# Variants of a minibinder against an NADPH-dependent FMN reductase-like protein

The target was an NADPH-dependent FMN reductase-like domain-containing protein.

Target sequence: MKVVAFNGSARKDGNTAILINYALSEIRNEGIETELVQLAGQKIHGCRACYKCMENKDKQCAQKDDIANECIQKMIEADGIILGSPTYFGDVSPEMKALIDRSGFVARMNDFLFKRKVGAAIVAVRRAGGIHVFDSINHLFLGAQMIVPGSSYWNIGIGRERGDVEKE

Starting binder sequence: NMEELTRTVYDLAAMQPRNPGGIIGFQYYALKFMARILLVKAQETGDTRALERFIRKFRRWLRRN

The predicted pose of the binder on its target:
């Protein structure tokens, strides 16, 4: 069993990464293989609406000059997919949005490649807008016939560090 | 049996820890995420042992939190 997580933050070690790593450490403790993919410093372009993934049916995007197909392959091979994003102007980061669009279109056009995989959104906020980021990510999961676990709180870290709630 | 295990996963995922914010909240979310992965795998393979072990751990965690 494998879980892949994607960090859409421009900061590899920022609050988004901290929240993702909390989840991944629990998953590793159960003996499940984990991988964290950092989108910071990587090229990932938007979908060009060429429809070649639908025409070719080769489980990949025809646009090969960036990391999108590497990411898509890891999502296909995983049993669980975590998408983590900061809140940039009330929405996902540009890199996360590009990943959502490119992977979602490839998956849909190739017989719902993510069907029955488990999806989870993790959101960091500095101010308001985290709910919208959470919804933007979950739209991918729900549209891809994925399983989305419910939460008693909307998996949104509000700009604070974790240590204070754990002390004696 | 799978029907009872499926009901148990849904029941545990519908509970809440007493203090669901912060680290405890993220731990609970990770537990729910893993429970769903293990449930799907048990349905596909017929092998329920990993799911049953995890359910016991999940119950213990909820009693403490």
């Amino acid at each position: 069993m494998k879980v892949v997580a994607f960090n859409g933050s421009a900061r590899k070690d920022g609050n988004t990464a901290i929240l993702i790593n909390y989840a991944l450490s629990e998953i590793r403790n159960e003996g499940i293989e984990t991988e964290l993919v950092q989108l910071a410093g990587q090229k990932i372009h938007g979908c060009r609406a060429c429809y070649k993934c639908m025409e070719n049916k080769d489980k990949q995007c025809a646009q090969k000059d960036d990391i999108a197909n590497e990411c898509i392959q890891k999502m296909i091979e995983a049993d669980g997919i975590i998408l983590g994003s900061p809140t940039y102007f009330g929405d996902v980061s540009p890199e996360m949005k590009a990943l959502i669009d490119r992977s979602g279109f490839v998956a849909r056009m190739n017989d719902f490649l993510f069907k029955r995989k488990v999806g989870a959104a993790i959101v960091a906020v500095r101010r308001a807008g985290g709910i919208h980021v959470f919804d933007s990510i979950n739209h991918l999961f729900l549209g891809a016939q994925m399983i989305v676990p419910g939460s008693s709180y909307w998996n949104i870290g509000i700009g604070r560090e974790r240590g204070d709630v754990e002390k004696e | 049996n799978m029907e009872e295990l499926t009901r148990t996963v849904y029941d545990l995922a519908a509970m809440q820890p007493r203090n669901p914010g912060g680290i405890i909240g993220f731990q609970y979310y990770a537990l729910k995420f893993m429970a769903r992965i293990l449930l799907v795998k048990a349905q596909e393979t017929g092998d329920t042992r990993a799911l049953e072990r995890f359910i016991r751990k999940f119950r213990r965690w909820l009693r403490r939190n």

All structures were predicted and all effects came from comparing the modelled interfaces, so nothing here was measured.

1. Q16H made no appreciable difference to predicted binding. The binder's Gln16, in a loop, rested against target Ser152, whereas histidine only grazed it. That contact apparently counted for little, and the starting design remained the baseline.

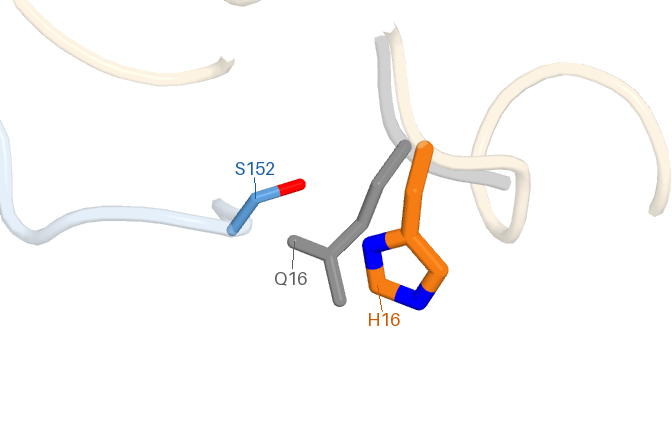
Q16H beside target Ser152, with the old side chain in gray, the new one in orange and the target in blue. Each close-up shows one of several predicted models, with close polar atoms joined by dashes; the text goes by what most predictions agree on, which may be fewer bonds.

2. K57H ranked level with the baseline and was not kept. Lys57, on the binder's third helix, lay against target Glu30 and formed a salt bridge with it. Histidine still reached the glutamate and made a hydrogen bond, which seemed an adequate substitute for the charge pair.

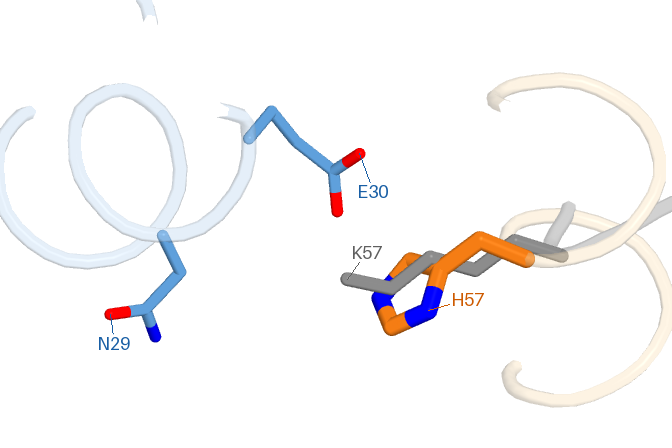
K57H with target Asn29 and Glu30.

3. F54D was predicted to diminish binding and was dropped. Phe54, also on the binder's third helix, had leaned on target Glu30. Aspartate put a negative charge beside that glutamate, and binder Lys57 lost its close packing there too. Repulsion and the missing ring probably both contributed.

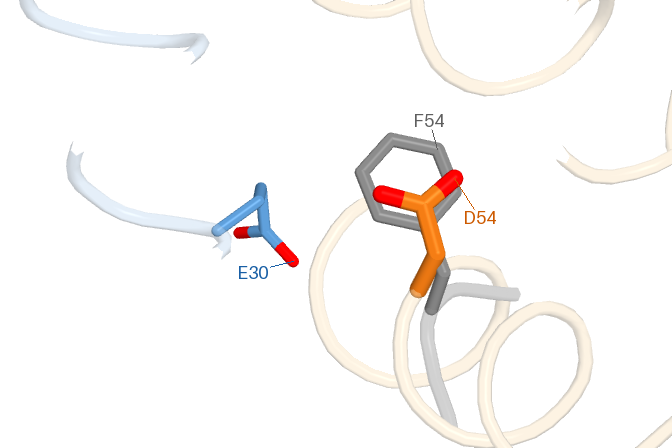
F54D with target Glu30.

4. R36F was favored by the calculation and became the baseline. Arg36, on the binder's second helix, had lain across target Val118 and Ile147. Phenylalanine kept those contacts and extended to target Pro149, and this nonpolar patch likely suited a ring better than a charged group. Elsewhere, binder Pro20 met target Tyr153, and binder Gln16 traded packing for a hydrogen bond with target Ser152.

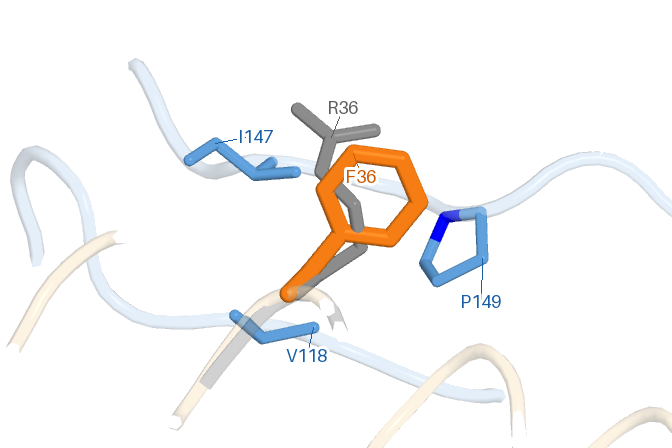
R36F with target Val118, Ile147 and Pro149.

5. R64E left the ranking essentially unchanged and was set aside. Neither side chain made a steady target contact from this spot at the end of the binder's third helix. Binder Pro20 and Phe26 slipped off target Tyr153 and Asn155, respectively, at no evident cost.

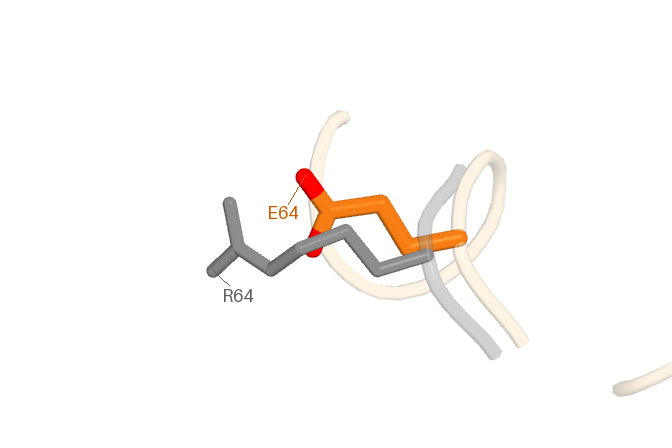
R64E, with no target residue near enough to draw.

6. Q27R+Y29E came out even with the baseline, and neither swap was kept. On the binder's second helix, Arg27 turned the glutamine's hydrogen bond with target Glu26 into a salt bridge. Binder Glu29 still touched target Ser151 and Asn155, but lacked the tyrosine's contacts with target Ala120 and Pro149 and its hydrogen bond to Asn155. A gain may have offset a loss, though the swaps were not tested separately.

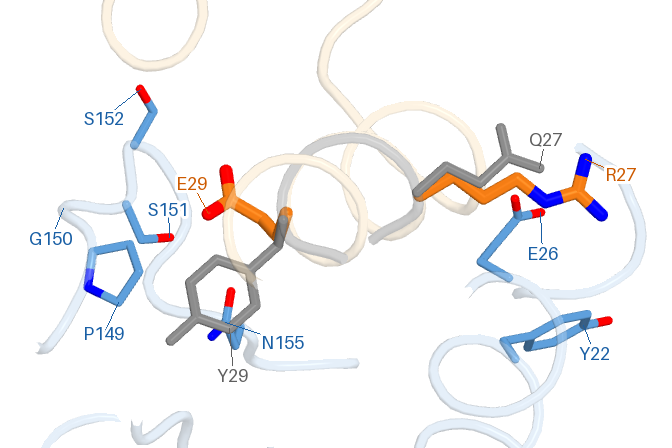
Q27R+Y29E with target residues including Glu26, Pro149, Ser151 and Asn155.

7. K32R+A50P was neither favored nor disfavored, so the baseline stood. Arg32, on the binder's second helix, preserved the lysine's hydrogen bond to the backbone of target Gly150, settled against Gly150 and Ser151, and hydrogen-bonded to the serine. Meanwhile binder Tyr29 lost contact with target Pro149 and Ser151 but gained a hydrogen bond to the backbone of target Ala121, so contacts seemed mostly redistributed. Position 50, on the binder's third helix, had no lasting target contact either way.

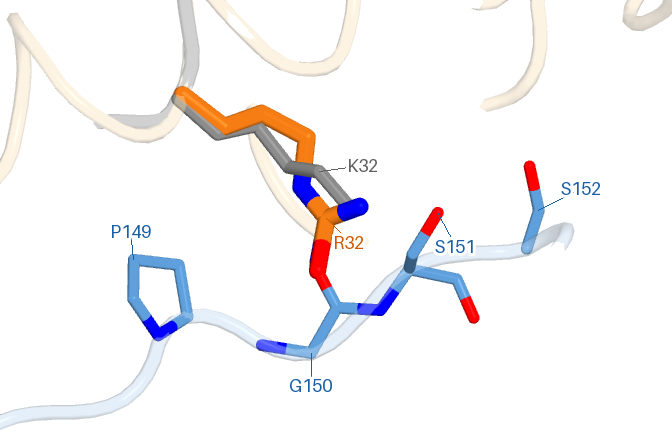
K32R with target Pro149, Gly150, Ser151 and Ser152.

8. Y29H had little effect on predicted binding and was not adopted. Binder Tyr29 had touched target Ala120, Pro149, Ser151 and Asn155, hydrogen-bonding to the last. The smaller histidine sat against target Trp154 and Asn155 and bonded to the Trp154 backbone. This may have compensated for the tyrosine and for losses elsewhere, including binder Phe33's contact with target Ile81.

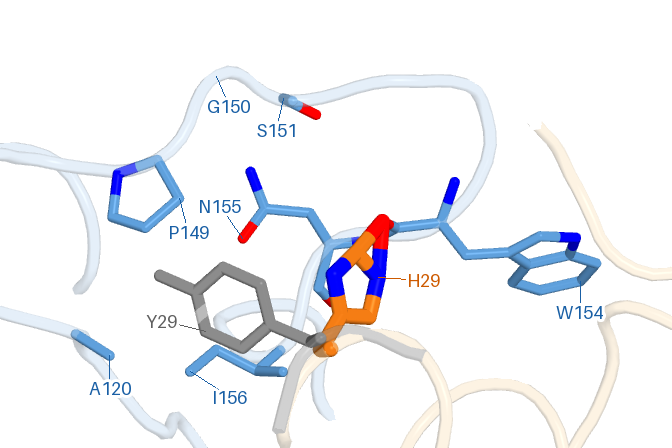
Y29H with target residues including Ala120, Pro149, Trp154 and Asn155.

9. K57A ranked lower and was discarded. Alanine gave up binder Lys57's salt bridge with target Glu30 and scarcely reached that residue. The hydrogen bond from binder Gln16 to target Ser152 also went. Since histidine had been tolerated, position 57 seemed to need a polar side chain long enough to engage the glutamate.

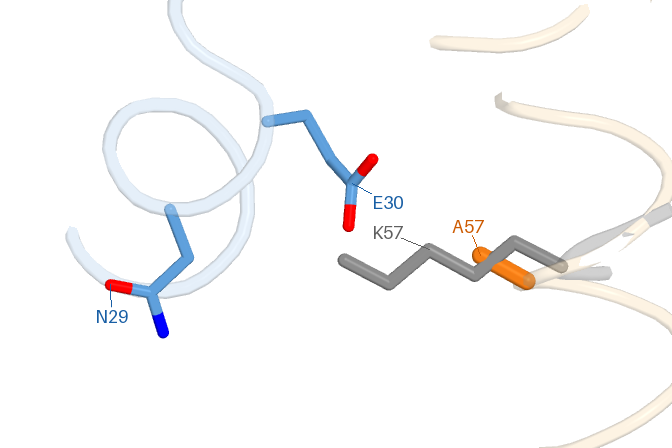
K57A with target Asn29 and Glu30.

10. K57R was a neutral swap in the calculation, and the lysine stayed. Binder Arg57 bridged to target Glu26 as well as Glu30, though without the lysine's close packing, and the extra charge pair brought no clear benefit. Binder Gln16 lost its bond to target Ser152 here too, which argued against that loss explaining the alanine result.

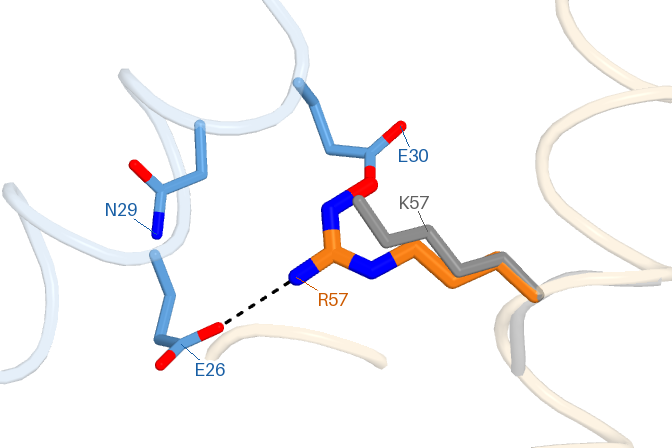
K57R with target Glu26, Asn29 and Glu30.

11. L38F was predicted to boost binding and joined R36F in the baseline. From the binder's second helix, Leu38 had reached only target Met1, whereas phenylalanine also covered target Glu30 and Ile32. The broader ring probably filled space that leucine had left open. The variant gained even though binder Gln27 and Ala30 eased away from target Glu26 and Ala23, respectively.

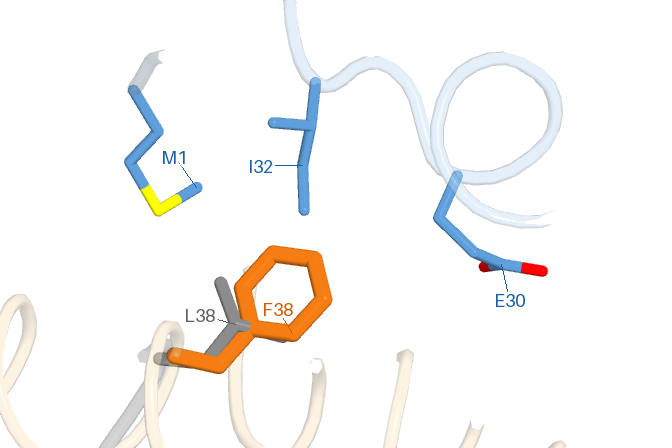
L38F with target Met1, Glu30 and Ile32.

12. F38P was strongly disfavored, and the phenylalanine was retained. Binder Pro38 touched target Met1 but lost the ring's contacts with target Glu30 and Ile32, and neighboring binder Ile37 came off target Gly80. Proline also lacks the amide hydrogen that a helix uses for backbone bonding, so strain in the main contact helix may explain the size of the drop.

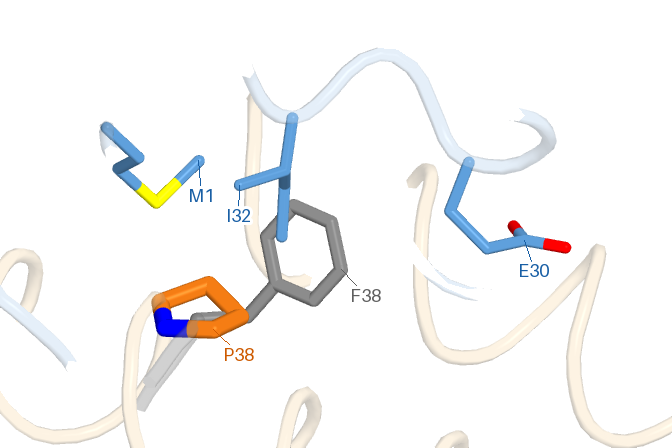
F38P with target Met1, Glu30 and Ile32.

13. M34I ranked about the same as the baseline and was not carried forward. Met34, on the binder's second helix, stretched across target Glu26, Ile27, Glu30 and Ile32. The shorter isoleucine kept all but Ile32, while binder Ile37 drew back from target Met1, Asp79 and Gly80. The contacts did not explain why these losses cost so little.

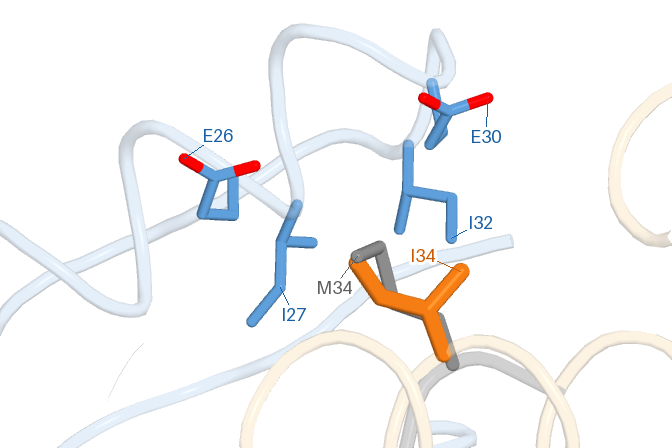
M34I with target Glu26, Ile27, Glu30 and Ile32.

14. R64E, now on the baseline carrying L38F, again left predicted binding where it was and was not kept. Neither arginine nor glutamate engaged the target from this binder position, so the charge reversal presumably had little to act on.

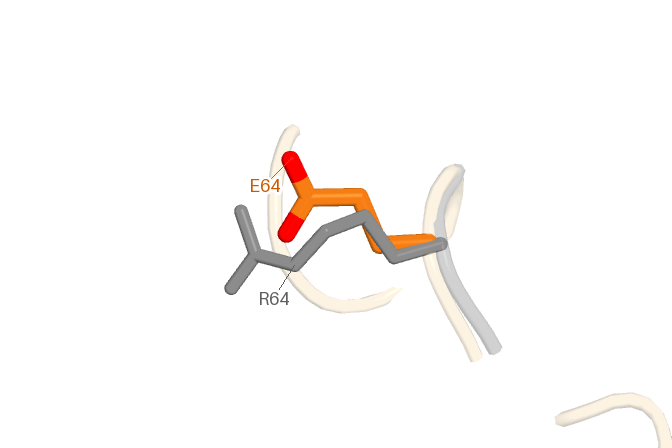
R64E, with no target residue within drawing range.

15. I37L+K57R produced no real shift in rank, and the baseline held. On the binder's second helix, Leu37 retained the isoleucine's contacts with target Met1, Asp79 and Val118 but missed Gly80. Binder Arg57 maintained the salt bridge to target Glu30. Both swaps conserved the side chain's character, which probably accounted for the tie.

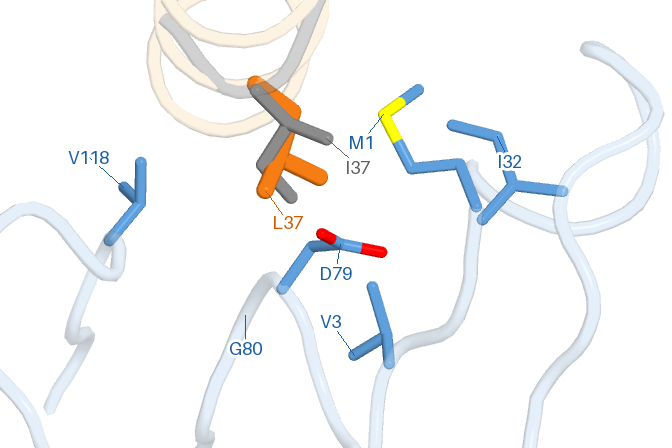
I37L with target residues including Met1, Asp79, Gly80 and Val118.

16. T8A was predicted to leave binding much as it was, so the baseline did not change. Position 8 lay on the binder's first helix, where neither threonine nor alanine was in steady contact with the target.

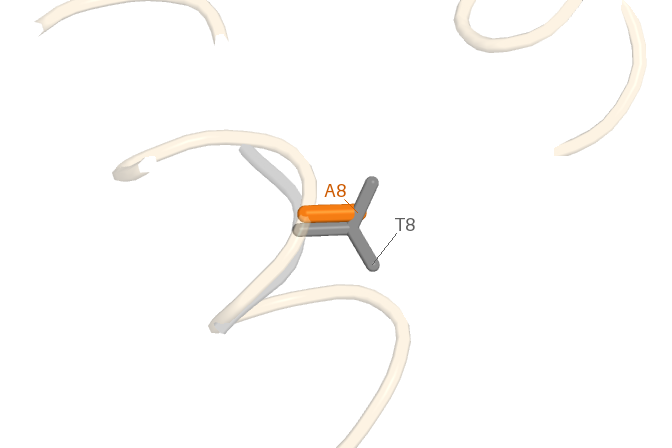
T8A, with no target residue close enough to show.

17. T8A+A30I ranked higher, and both swaps entered the baseline. Ala30, on the binder's second helix, had no stable target contact at this stage, whereas isoleucine reached Ala23 and Ile27 on a target helix. Binder Ala8 stayed out of the interface, and binder Pro20 lost touch with target Tyr153. Because T8A alone had been neutral on the same baseline, the gain most likely came from Ile30 filling a nonpolar gap.

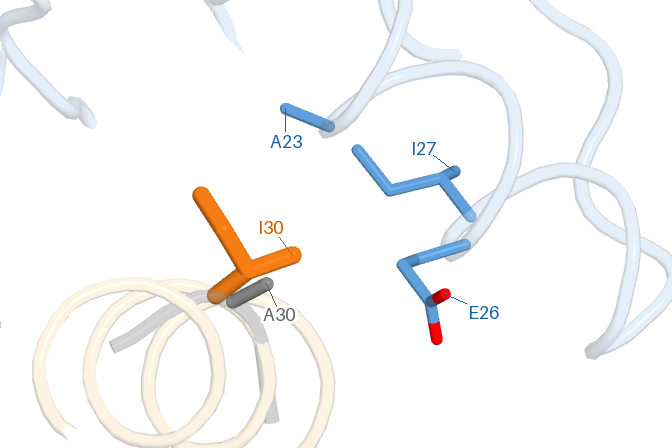
A30I with target Ala23, Glu26 and Ile27.

18. G22R tied with the baseline and was left out. Gly22, in a binder loop, had no steady partner. Arginine lay against target Ile158, hydrogen-bonded to its backbone and formed a salt bridge with target Glu168, while binder Ile23 moved from target Tyr22 to Glu168. The new polar contacts may only have repaid the cost of ordering a long side chain and stripping its water.

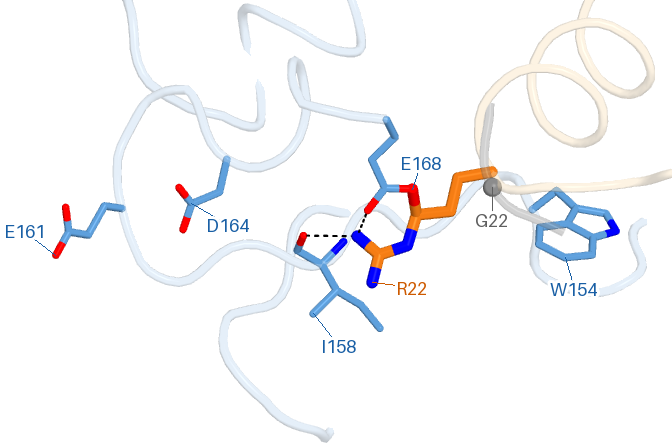
G22R with target residues including Ile158 and Glu168.

19. Y28N+V40D made no clear difference to the calculation and was not adopted. On the binder's second helix, Tyr28 had no steady target contact, and asparagine merely brushed target Ser152. Binder Val40 had skimmed target Arg116 and Ile147, and aspartate made a salt bridge with Arg116. Binder Glu44 no longer sat near the like charge of target Asp79, but binder Lys32 lost its hydrogen bond to the backbone of target Gly150, so gains and losses may have cancelled.

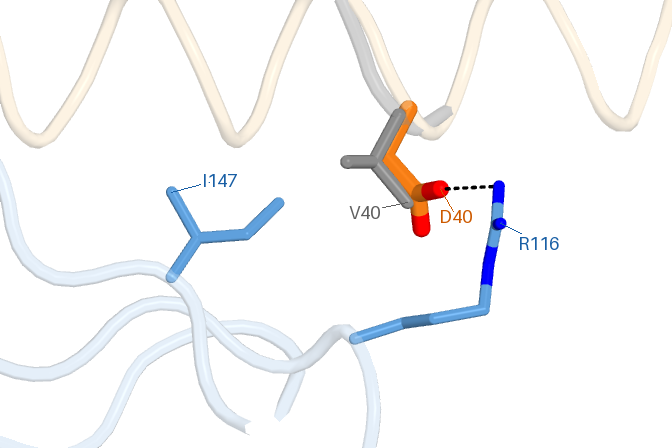
V40D with target Arg116 and Ile147.

The best design overall was variant 17, which carried T8A+A30I+R36F+L38F. It ranked far higher than the start, and its interface was predicted with confidence.

Final binder sequence: NMEELTRAVYDLAAMQPRNPGGIIGFQYYILKFMAFIFLVKAQETGDTRALERFIRKFRRWLRRN

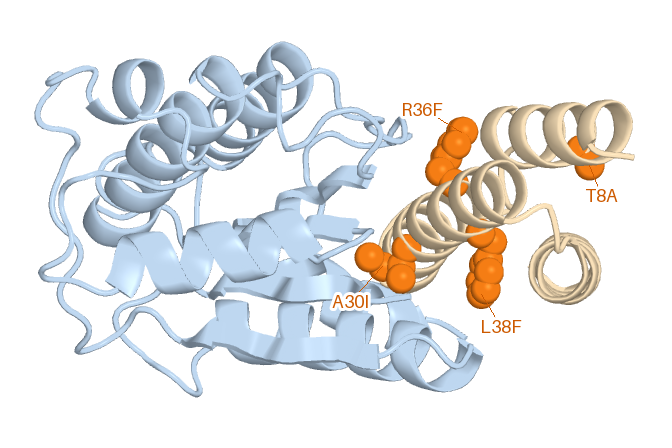
The final complex, with the target in pale blue, the binder in pale orange and the side chains changed by T8A+A30I+R36F+L38F as orange spheres.

Against this target, the predictions favored a binder helix with a broad, well-filled nonpolar face. At its center, binder Phe33 sat among target residues including Val3, Ile27, Ile82 and Val118, while binder Phe26 covered target Leu19, Tyr22, Ala23 and Ile122. Neither was swapped, so their importance was inferred from contacts alone. The gains came from hydrophobic side chains around that core: Ile30 against target Ala23 and Ile27, Phe36 against target Val118, Ile147 and Pro149, and Phe38 against target Met1, Glu30 and Ile32. Binder positions 34 and 37 tolerated similar nonpolar residues, and position 29 accepted histidine in place of tyrosine.

Beside target Glu30, the calculation preferred a side chain at binder position 57 able to make a salt bridge or hydrogen bond, with lysine, arginine and histidine serving about equally. Variants that added salt bridges from binder positions 22, 27 or 40 brought no net predicted gain, nor did swaps made only outside the interface. The binder changes to avoid, by these predictions, were an acid in place of Phe54, a side chain at 57 too short to engage target Glu30, and above all a proline at position 38 in the main contact helix.